The target was the bacterial adaptor protein ClpS core domain-containing protein.

Target sequence: MDADGEKSLILHNDNVNTFQFVIESLIDVCKHTTEQAEQCAYLVHYKGKCDVKQGSFDFLRPMRHELVERGLNATID

Starting nanobody, numbered sequentially rather than by an antibody scheme: EVQLVESGGGQVETGGSLRLSCQASGSISSLPLVAWFRQRPGKEREFVATIFNLTGLITYGSSVKGRFTISRDNAKSTVYLQMNSLKPEDTAVYYCYAEYKRIPSWGQGTQVTVSS

Here is the predicted structure of the unmutated complex.
């Protein structure tokens, strides 16, 4: 269906992680600016999830892996 | 870890205004963010507004945007929530929230009651 290769890395809300931890992780892993990371942390808390990066599966896979290693709930769709 | 004390709640008629205050122990400029949440009767706690202190980014919940304004006074170590055009559905306990060194802290809450 989506054979174009463009995927989205999605960060999902959890009950454990603070705004600050999410912000720091997005800057480190996804190379967000501070404002991008703050907006995404807000959206994760307020809407339950945020699209944090787009790209091919191979581009996103190490990012998802690192977020999961930090204890965050991340998926690629 | 950080102590937060809310004040300014009370009873007001529909269309009225109130200003809530949240005073933090220590310097509020050292807190990465300060936020307001509320819990309406019989409902789960919901987001109201946030100020991210490093960048100055401000966010609001959709039900209060345009009517509520969050601001800060660093000299007084205080964050404010100016609530205008109040409606009965704004009746709730309002909680101040902050994070310091990745530890969340909540105030005890202040009651806001909007009568019709």
């Amino acid at each position: 269906m989506d054979a174009d290769g463009e995927k989205s890395l999605i960060l999902h809300n959890d009950n454990v992680n603070t705004f600050q931890f999410v912000i720091e992780s997005l800057i480190d892993v996804c190379k967000h600016t501070t404002e991008q990371a703050e907006q995404c942390a807000y959206l994760v808390h307020y809407k339950g999830k945020c699209d944090v990066k787009q790209g091919s599966f191979d581009f996103l896979r190490p990012m998802r892996h690192e977020l999961v290693e930090r204890g965050l709930n991340a998926t690629i769709d | 870890e950080v102590q937060l004390v809310e004040s300014g709640g009370g009873q007001v008629e529909t269309g009225g205004s109130l200003r809530l205050s949240c005073q933090a122990s220590g310097s509020i400029s050292s807190l990465p963010l300060v936020a307001w949440f509320r819990q309406r009767p019989g409902k789960e706690r919901e987001f109201v507004a946030t100020i991210f202190n490093l960048t100055g980014l401000i966010t609001y919940g959709s039900s209060v945007k345009g009517r509520f304004t969050i601001s800060r006074d660093n000299a007084k170590s205080t964050v404010y929530l100016q609530m205008n055009s109040l409606k009965p559905e704004d009746t709730a306990v309002y909680y101040c929230y902050a994070e310091y060194k990745r530890i969340p802290s909540w105030g005890q809450g202040t009651q806001v009651t909007v009568s019709s």

All structures and binding effects here were predicted by computer, and none was measured.

## Mutant 1: L54A, T59F

L54A with T59F was likely highly beneficial for binding, relative to the starting design. In CDR2, T59 had packed only against target Y42, whereas F59 also reached E38 and Q39 on the same helix. A54, like the leucine before it, merely grazed the target, and binder L57 moved from target E38 to E35. The ring's wider coverage was the more plausible cause, though neither swap was tested alone. This mutant became the template.

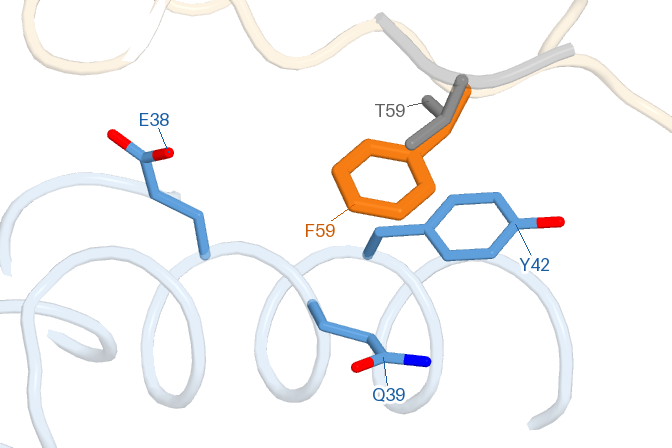
T59F beside target E38, Q39 and Y42, with the old side chain in gray, the new one in orange and target residues in blue. Dashes in these pictures mark polar contacts in a single prediction; the text goes by what most predictions agree on, which may be fewer bonds.

## Mutant 2: F59T, Y100D, R102S

F59T, Y100D and R102S together were expected to weaken binding sharply. T59 kept only target Y42. In CDR3, R102 had made a backbone hydrogen bond to target Q20 and a salt bridge to E24, while serine just brushed T18. Binder position 100 had no steady contact either way, so the loss probably came from thinning two separate patches.

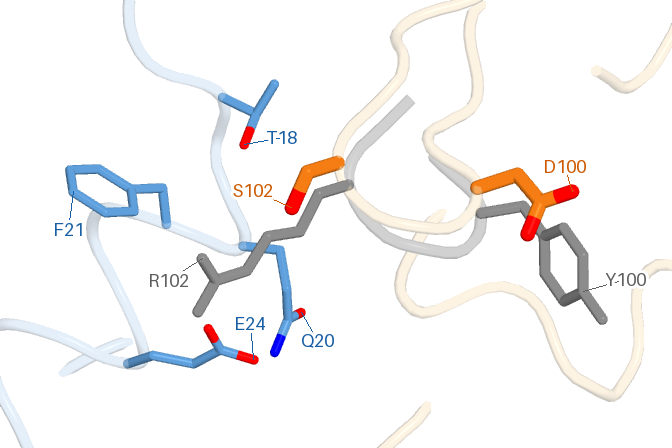
R102S and Y100D, with target T18, Q20, F21 and E24.

## Mutant 3: F59T, Y100H

With F59T and Y100H introduced, predicted affinity fell. H100 made no steady contact, while T59 gave up target E38 and Q39, and binder L57 slid back from E35 to E38. This pointed again to the ring at 59. The milder drop than in mutant 2 suggested that R102S or Y100D had carried an additional cost.

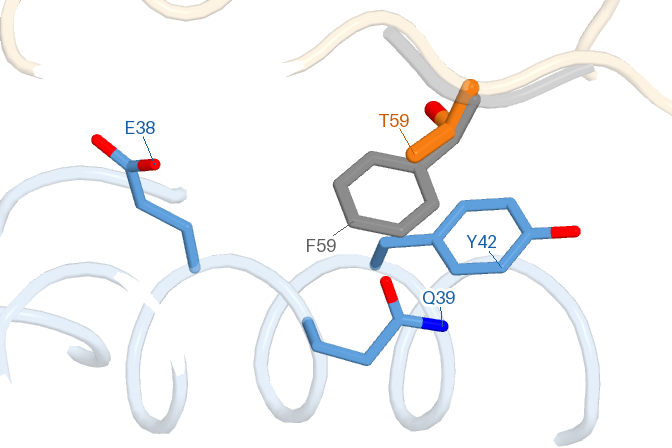
F59T, with target E38, Q39 and Y42.

## Mutant 4: F52V, R102Y

With F52V and R102Y applied, binding was predicted to be greatly reduced. No reliable pose emerged, so the new contacts were unknown. In the template, CDR2's F52 spanned target F19, I23 and E38, bridging two helical stretches. Valine was probably too short for that, although tyrosine also removed the charge that had paired with target E24.

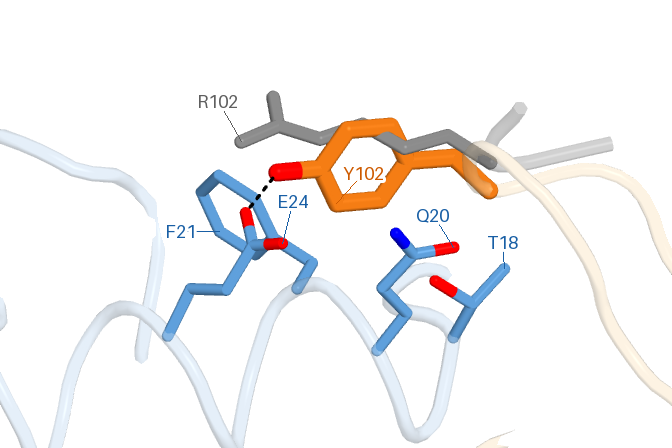
R102Y, with target T18, Q20, F21 and E24.

## Mutant 5: P32L, F59I, E99M

Once P32L, F59I and E99M were adopted, the modelled binder held the target far more loosely. The pose shifted. L32 in CDR1 added target I23 to its Q20 contact, and I59 left E38 and Q39 for F19, Y42, H45 and Y46. In CDR3, E99 had hydrogen-bonded to the backbone of target F19 and Q20, whereas methionine only leaned on Q20. Framework F47 also lost target Y42 and Y46. The fresh hydrophobic contacts apparently did not repay these losses.

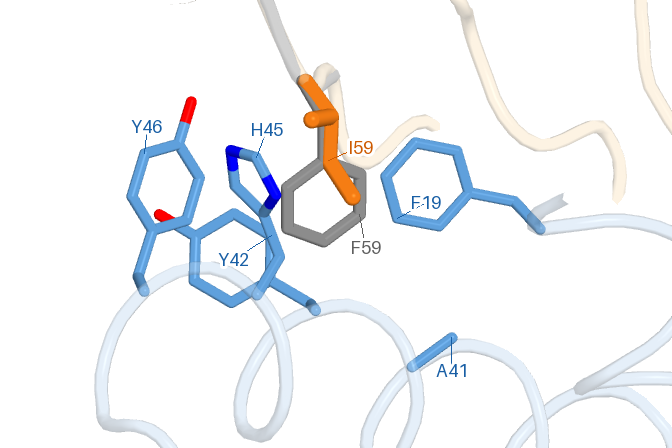
F59I, with the old binder laid onto the new pose, beside target F19, A41, Y42, H45 and Y46.

## Mutant 6: E99Q, R102K

E99Q with R102K appeared strongly detrimental to predicted binding. Although both swaps were conservative, the binder could not be placed with confidence. Target F19 and Q20 lay at the start of a helix, where exposed backbone NH groups suit a carboxylate, and neutral glutamine may have been a poorer partner. Lysine kept the charge at 102 but could also have contributed.

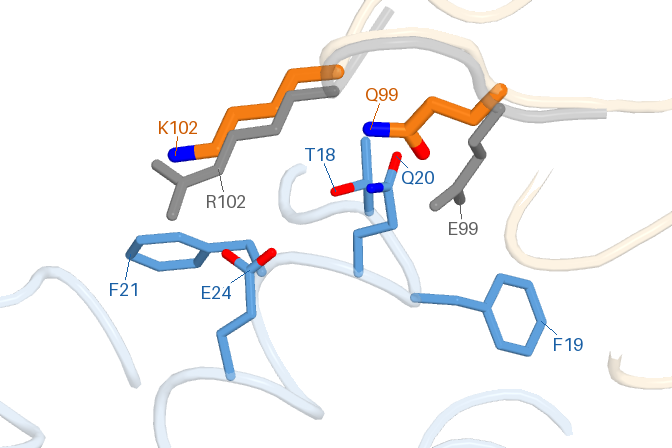
E99Q and R102K laid onto the earlier design's pose, with target T18, F19, Q20, F21 and E24.

## Mutant 7: E99D, R102K

Relative to the template, E99D with R102K was likely very detrimental to binding. Again the pose was unresolved. Aspartate kept the charge but, one carbon shorter, may have fallen short of the target backbone. Because this mutant and the previous one shared R102K, neither proved that position 99 was responsible.

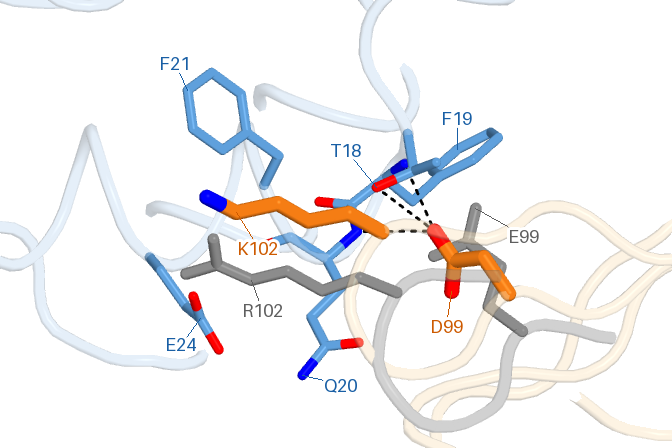
E99D and R102K, with target T18, F19, Q20, F21 and E24.

## Mutant 8: F52R, L57N

F52R with L57N was expected to weaken binding severely, and gave no dependable pose. Both swaps made hydrophobic CDR2 residues polar. Target E35 and E38 might have seemed to invite this, but the template's L57 and F52 simply packed against them. A charge was probably unwelcome where F52 had covered target F19 and I23.

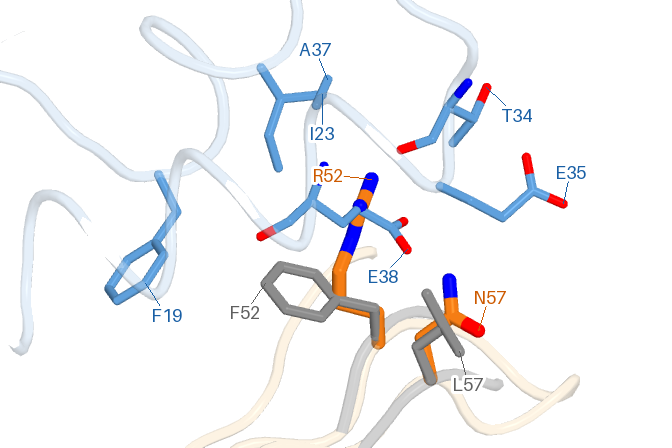
F52R and L57N laid onto the earlier design's pose, with target F19, I23, T34, E35, A37 and E38.

## Mutant 9: P32A, T50L

With P32A and T50L introduced, computed affinity rose. T50 in CDR2 had made no steady contact, but leucine reached target F19, adding to the hydrophobic cluster around that ring. A32 packed on target Q20 as proline had. Binder R102 gained packing on Q20, while F59 let go of E38. L50 offered the simplest explanation, though it was not isolated. Both swaps entered the template.

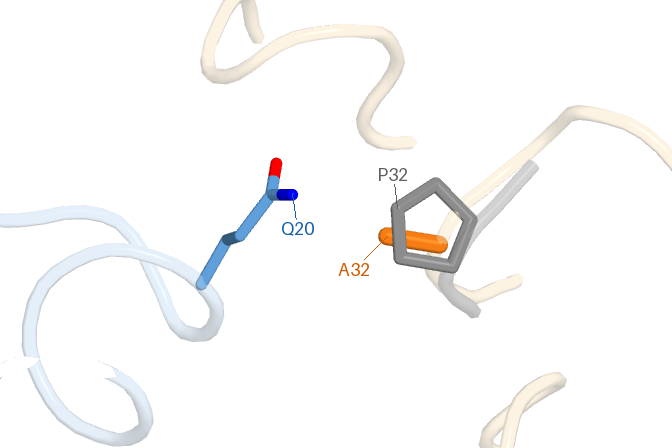
P32A, with target Q20.

## Mutant 10: A32Y, L57A

With A32Y and L57A applied, binding was presumably maintained, as the predictions were about level. Y32 added target I23 to its Q20 contact, and binder R102 picked up F21. A57 lost target E35 and only skimmed E38. Either both positions were tolerant or a gain offset a loss. The template was left unchanged.

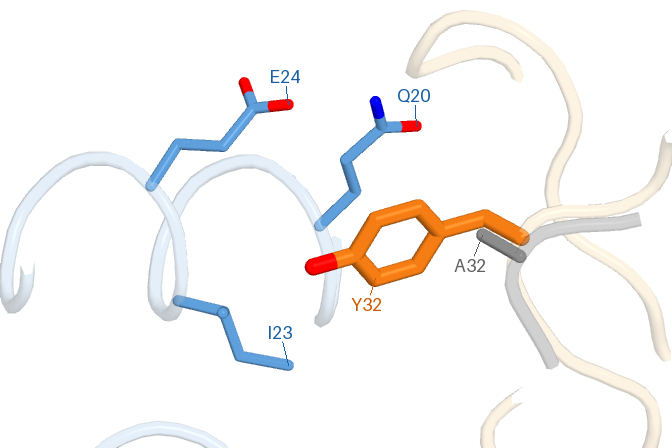
A32Y, with target Q20, I23 and E24.

## Mutant 11: L33F, F59I

Once L33F and F59I were adopted, the binder was predicted to bind much more loosely. No trustworthy pose was found. L33 in CDR1 already touched target F19, so a larger ring may have crowded the cluster. Isoleucine also removed the flat face that F59 had laid against target Q39 and Y42.

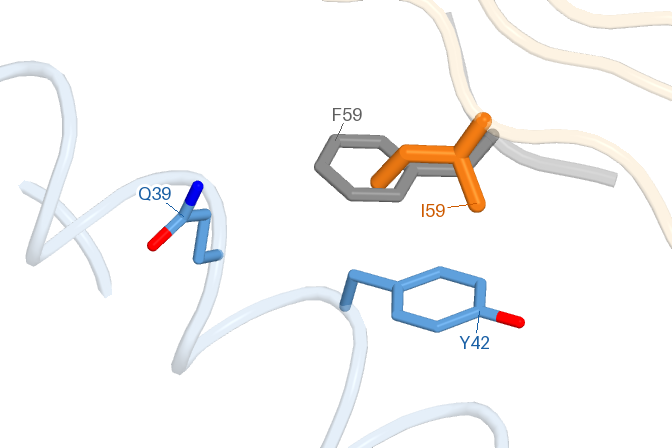
F59I, with target Q39 and Y42.

## Mutant 12: S30D, L33V, R102V

S30D, L33V and R102V together appeared beneficial to predicted binding. Position 30 in CDR1 had no steady contact before or after, and the smaller V33 still packed on target F19. V102 gave up the salt bridge to target E24, packed on Q20 and F21, and made its backbone hydrogen bond to T18 instead of Q20. The salt bridge was thus dispensable here, perhaps because close packing served as well as an exposed ion pair. All three swaps were carried into the template.

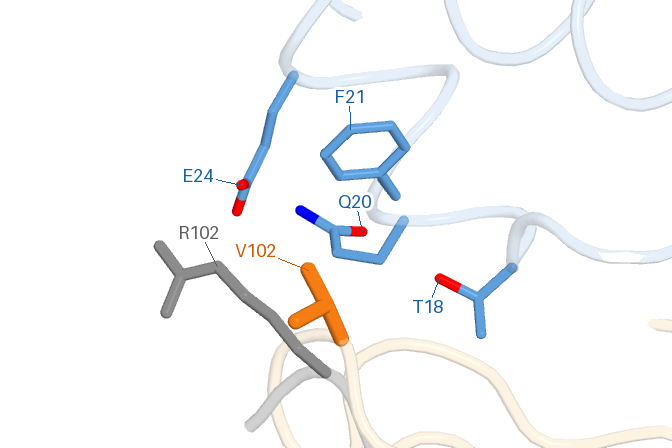
R102V, with target T18, Q20, F21 and E24.

## Mutant 13: F52V, L57P

F52V with L57P was likely highly detrimental to binding compared with the new template. As with the earlier valine at 52, no credible pose emerged, consistent with a need to span target F19, I23 and E38. Proline may also have distorted CDR2 where L57 had rested on target E35.

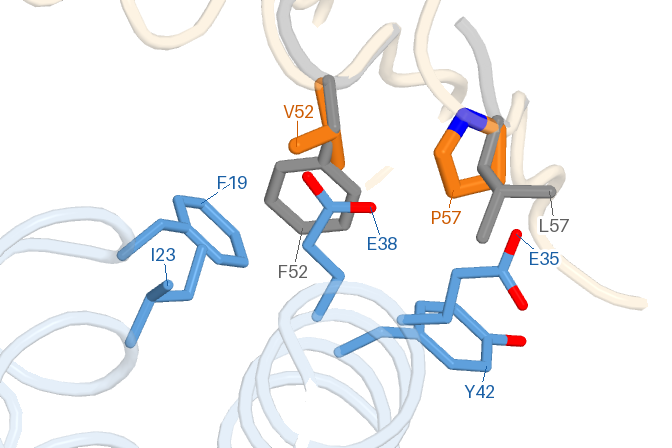
F52V and L57P laid onto the earlier design's pose, with target F19, I23, E35, E38 and Y42.

## Mutant 14: F52Q, A54V, E99R

F52Q, A54V and E99R were expected to weaken binding greatly, and left the pose uncertain. Glutamine removed the ring from target F19 and I23, while arginine replaced a hydrogen-bond acceptor with a donor facing the target's backbone NH groups. Either could have sufficed. A54 had been peripheral, so little could be inferred about valine there.

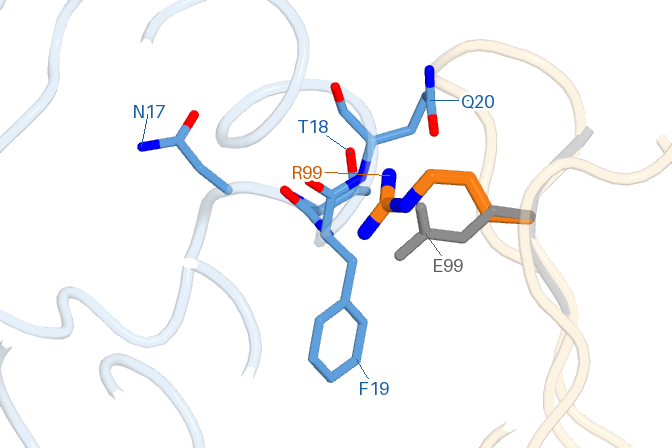
E99R laid onto the earlier design's pose, with target N17, T18, F19 and Q20.

## Mutant 15: F59T, V102R

With F59T and V102R introduced, predicted affinity fell steeply. R102 restored the salt bridge to target E24 and the backbone bond to Q20, but lost valine's contacts with T18 and F21. T59 dropped target Q39, and binder L57 lost E35. Neither the salt bridge nor a new contact between binder F52 and target Y42 made up the difference.

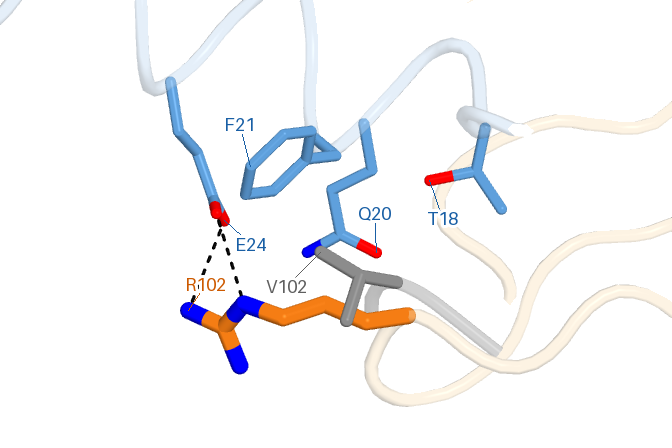
V102R, with target T18, Q20, F21 and E24.

## Mutant 16: A32D, F59T, V102G

With A32D, F59T and V102G applied, modelled binding was much reduced. D32 still packed on target Q20, but T59 again kept only Y42. G102 lost valine's packing on target Q20 and F21 and its hydrogen bond to T18. As in mutant 2, small residues at both 59 and 102 probably left too little surface covered.

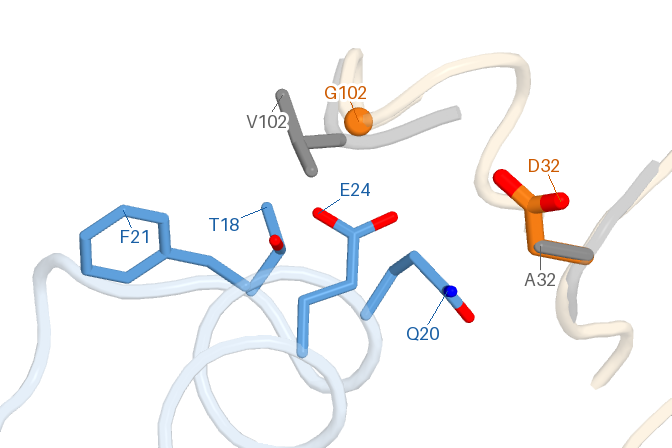
V102G and A32D, with target T18, Q20, F21 and E24.

## Mutant 17: L50W, V102R

Once L50W and V102R were adopted, the binder was predicted to bind far less tightly. W50 kept target F19 and added Y42 and H45. R102 packed on target Q20 and F21 and paired with E24, moving the backbone bond from T18 to Q20. These richer contacts did not explain the decline, although tryptophan may have been too bulky beside target F19.

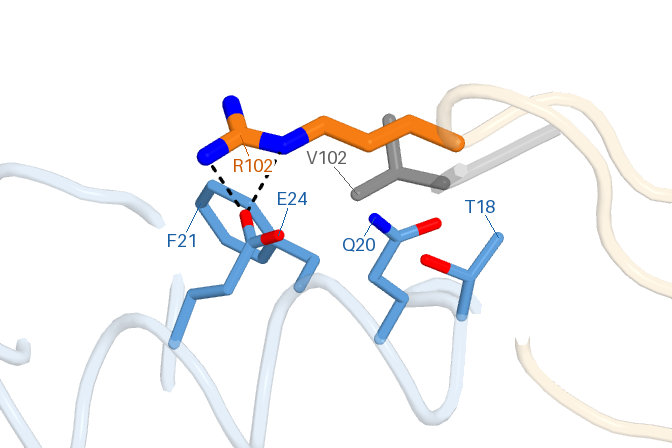
V102R, with target T18, Q20, F21 and E24.

## Mutant 18: F52L, V102I

F52L with V102I appeared strongly detrimental to computed binding. I102 reproduced all of valine's contacts, whereas L52 kept target E38 but lost F19 and I23. With the visible change confined to 52, this was the clearest hint that the position needed the ring's reach as well as its hydrophobicity.

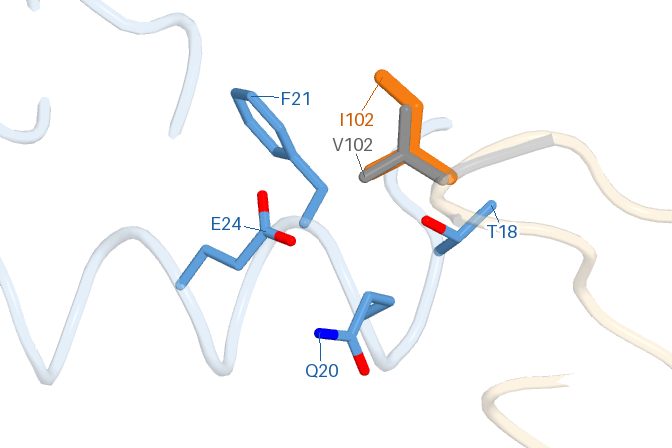
V102I, with target T18, Q20, F21 and E24.

## Mutant 19: F52G, P104A

Relative to the template, F52G with P104A was likely very detrimental to binding, and no settled pose resulted. Glycine removed the side chain bridging target F19, I23 and E38. P104 had packed on target T18 and may have stiffened CDR3, so its loss could have added to the damage.

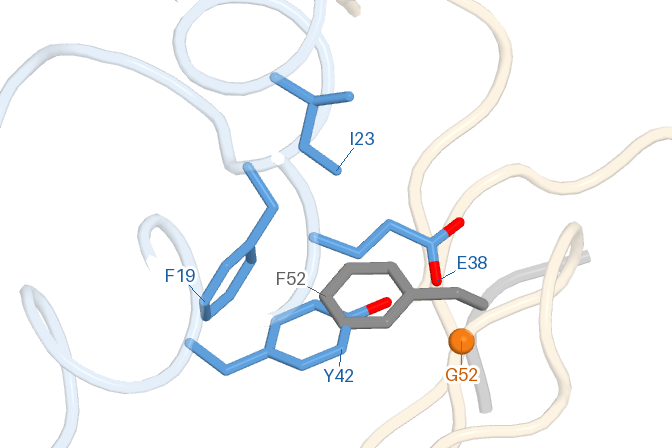
F52G, with target F19, I23, E38 and Y42.

## The overall design

Mutant 12 was the best design, with a confidently modelled interface and much stronger predicted binding than the start. It carried S30D, P32A, L33V, T50L, L54A, T59F and R102V.

Final sequence: EVQLVESGGGQVETGGSLRLSCQASGSISDLAVVAWFRQRPGKEREFVALIFNATGLIFYGSSVKGRFTISRDNAKSTVYLQMNSLKPEDTAVYYCYAEYKVIPSWGQGTQVTVSS

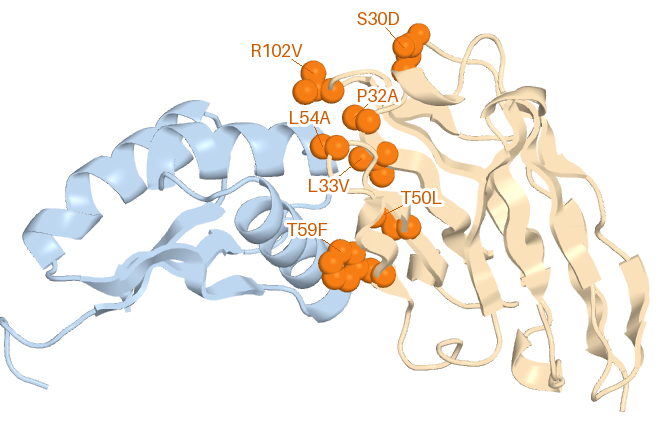
The whole final complex, with the target in pale blue, the binder in pale orange and side chains that differ from the start as orange spheres.

## What the predictions favored

The predictions favored a hydrophobic enclosure for target F19, built from binder V33, F37, L50, F52 and Y97. Phenylalanine at 52 also reached target I23 and E38, and every mutant that replaced it fared far worse. Aliphatic residues suited binder positions 33 and 50, while mutants with aromatics there did poorly.

Along the target's T34 to Y46 helix, the preferred binder had phenylalanine at 59 against Q39 and Y42, rather than threonine or isoleucine. Binder T55 hydrogen-bonded to target E38. Framework F47, Y60 and S62, never varied, held target Y42 and Y46 through packing and hydrogen bonds.

At target T18 to F21, the models favored glutamate at binder position 99 to accept backbone hydrogen bonds, and a compact hydrophobic residue such as valine at 102. Binder positions 32 and 57 seemed more tolerant, and 30 and 100 made no steady contact.

The changes to avoid were removing the rings at 52 or 59, replacing E99, shrinking 102 to serine or glycine, and giving up packing for a salt bridge to target E24. Since every mutant combined swaps, each of these preferences remained an inference.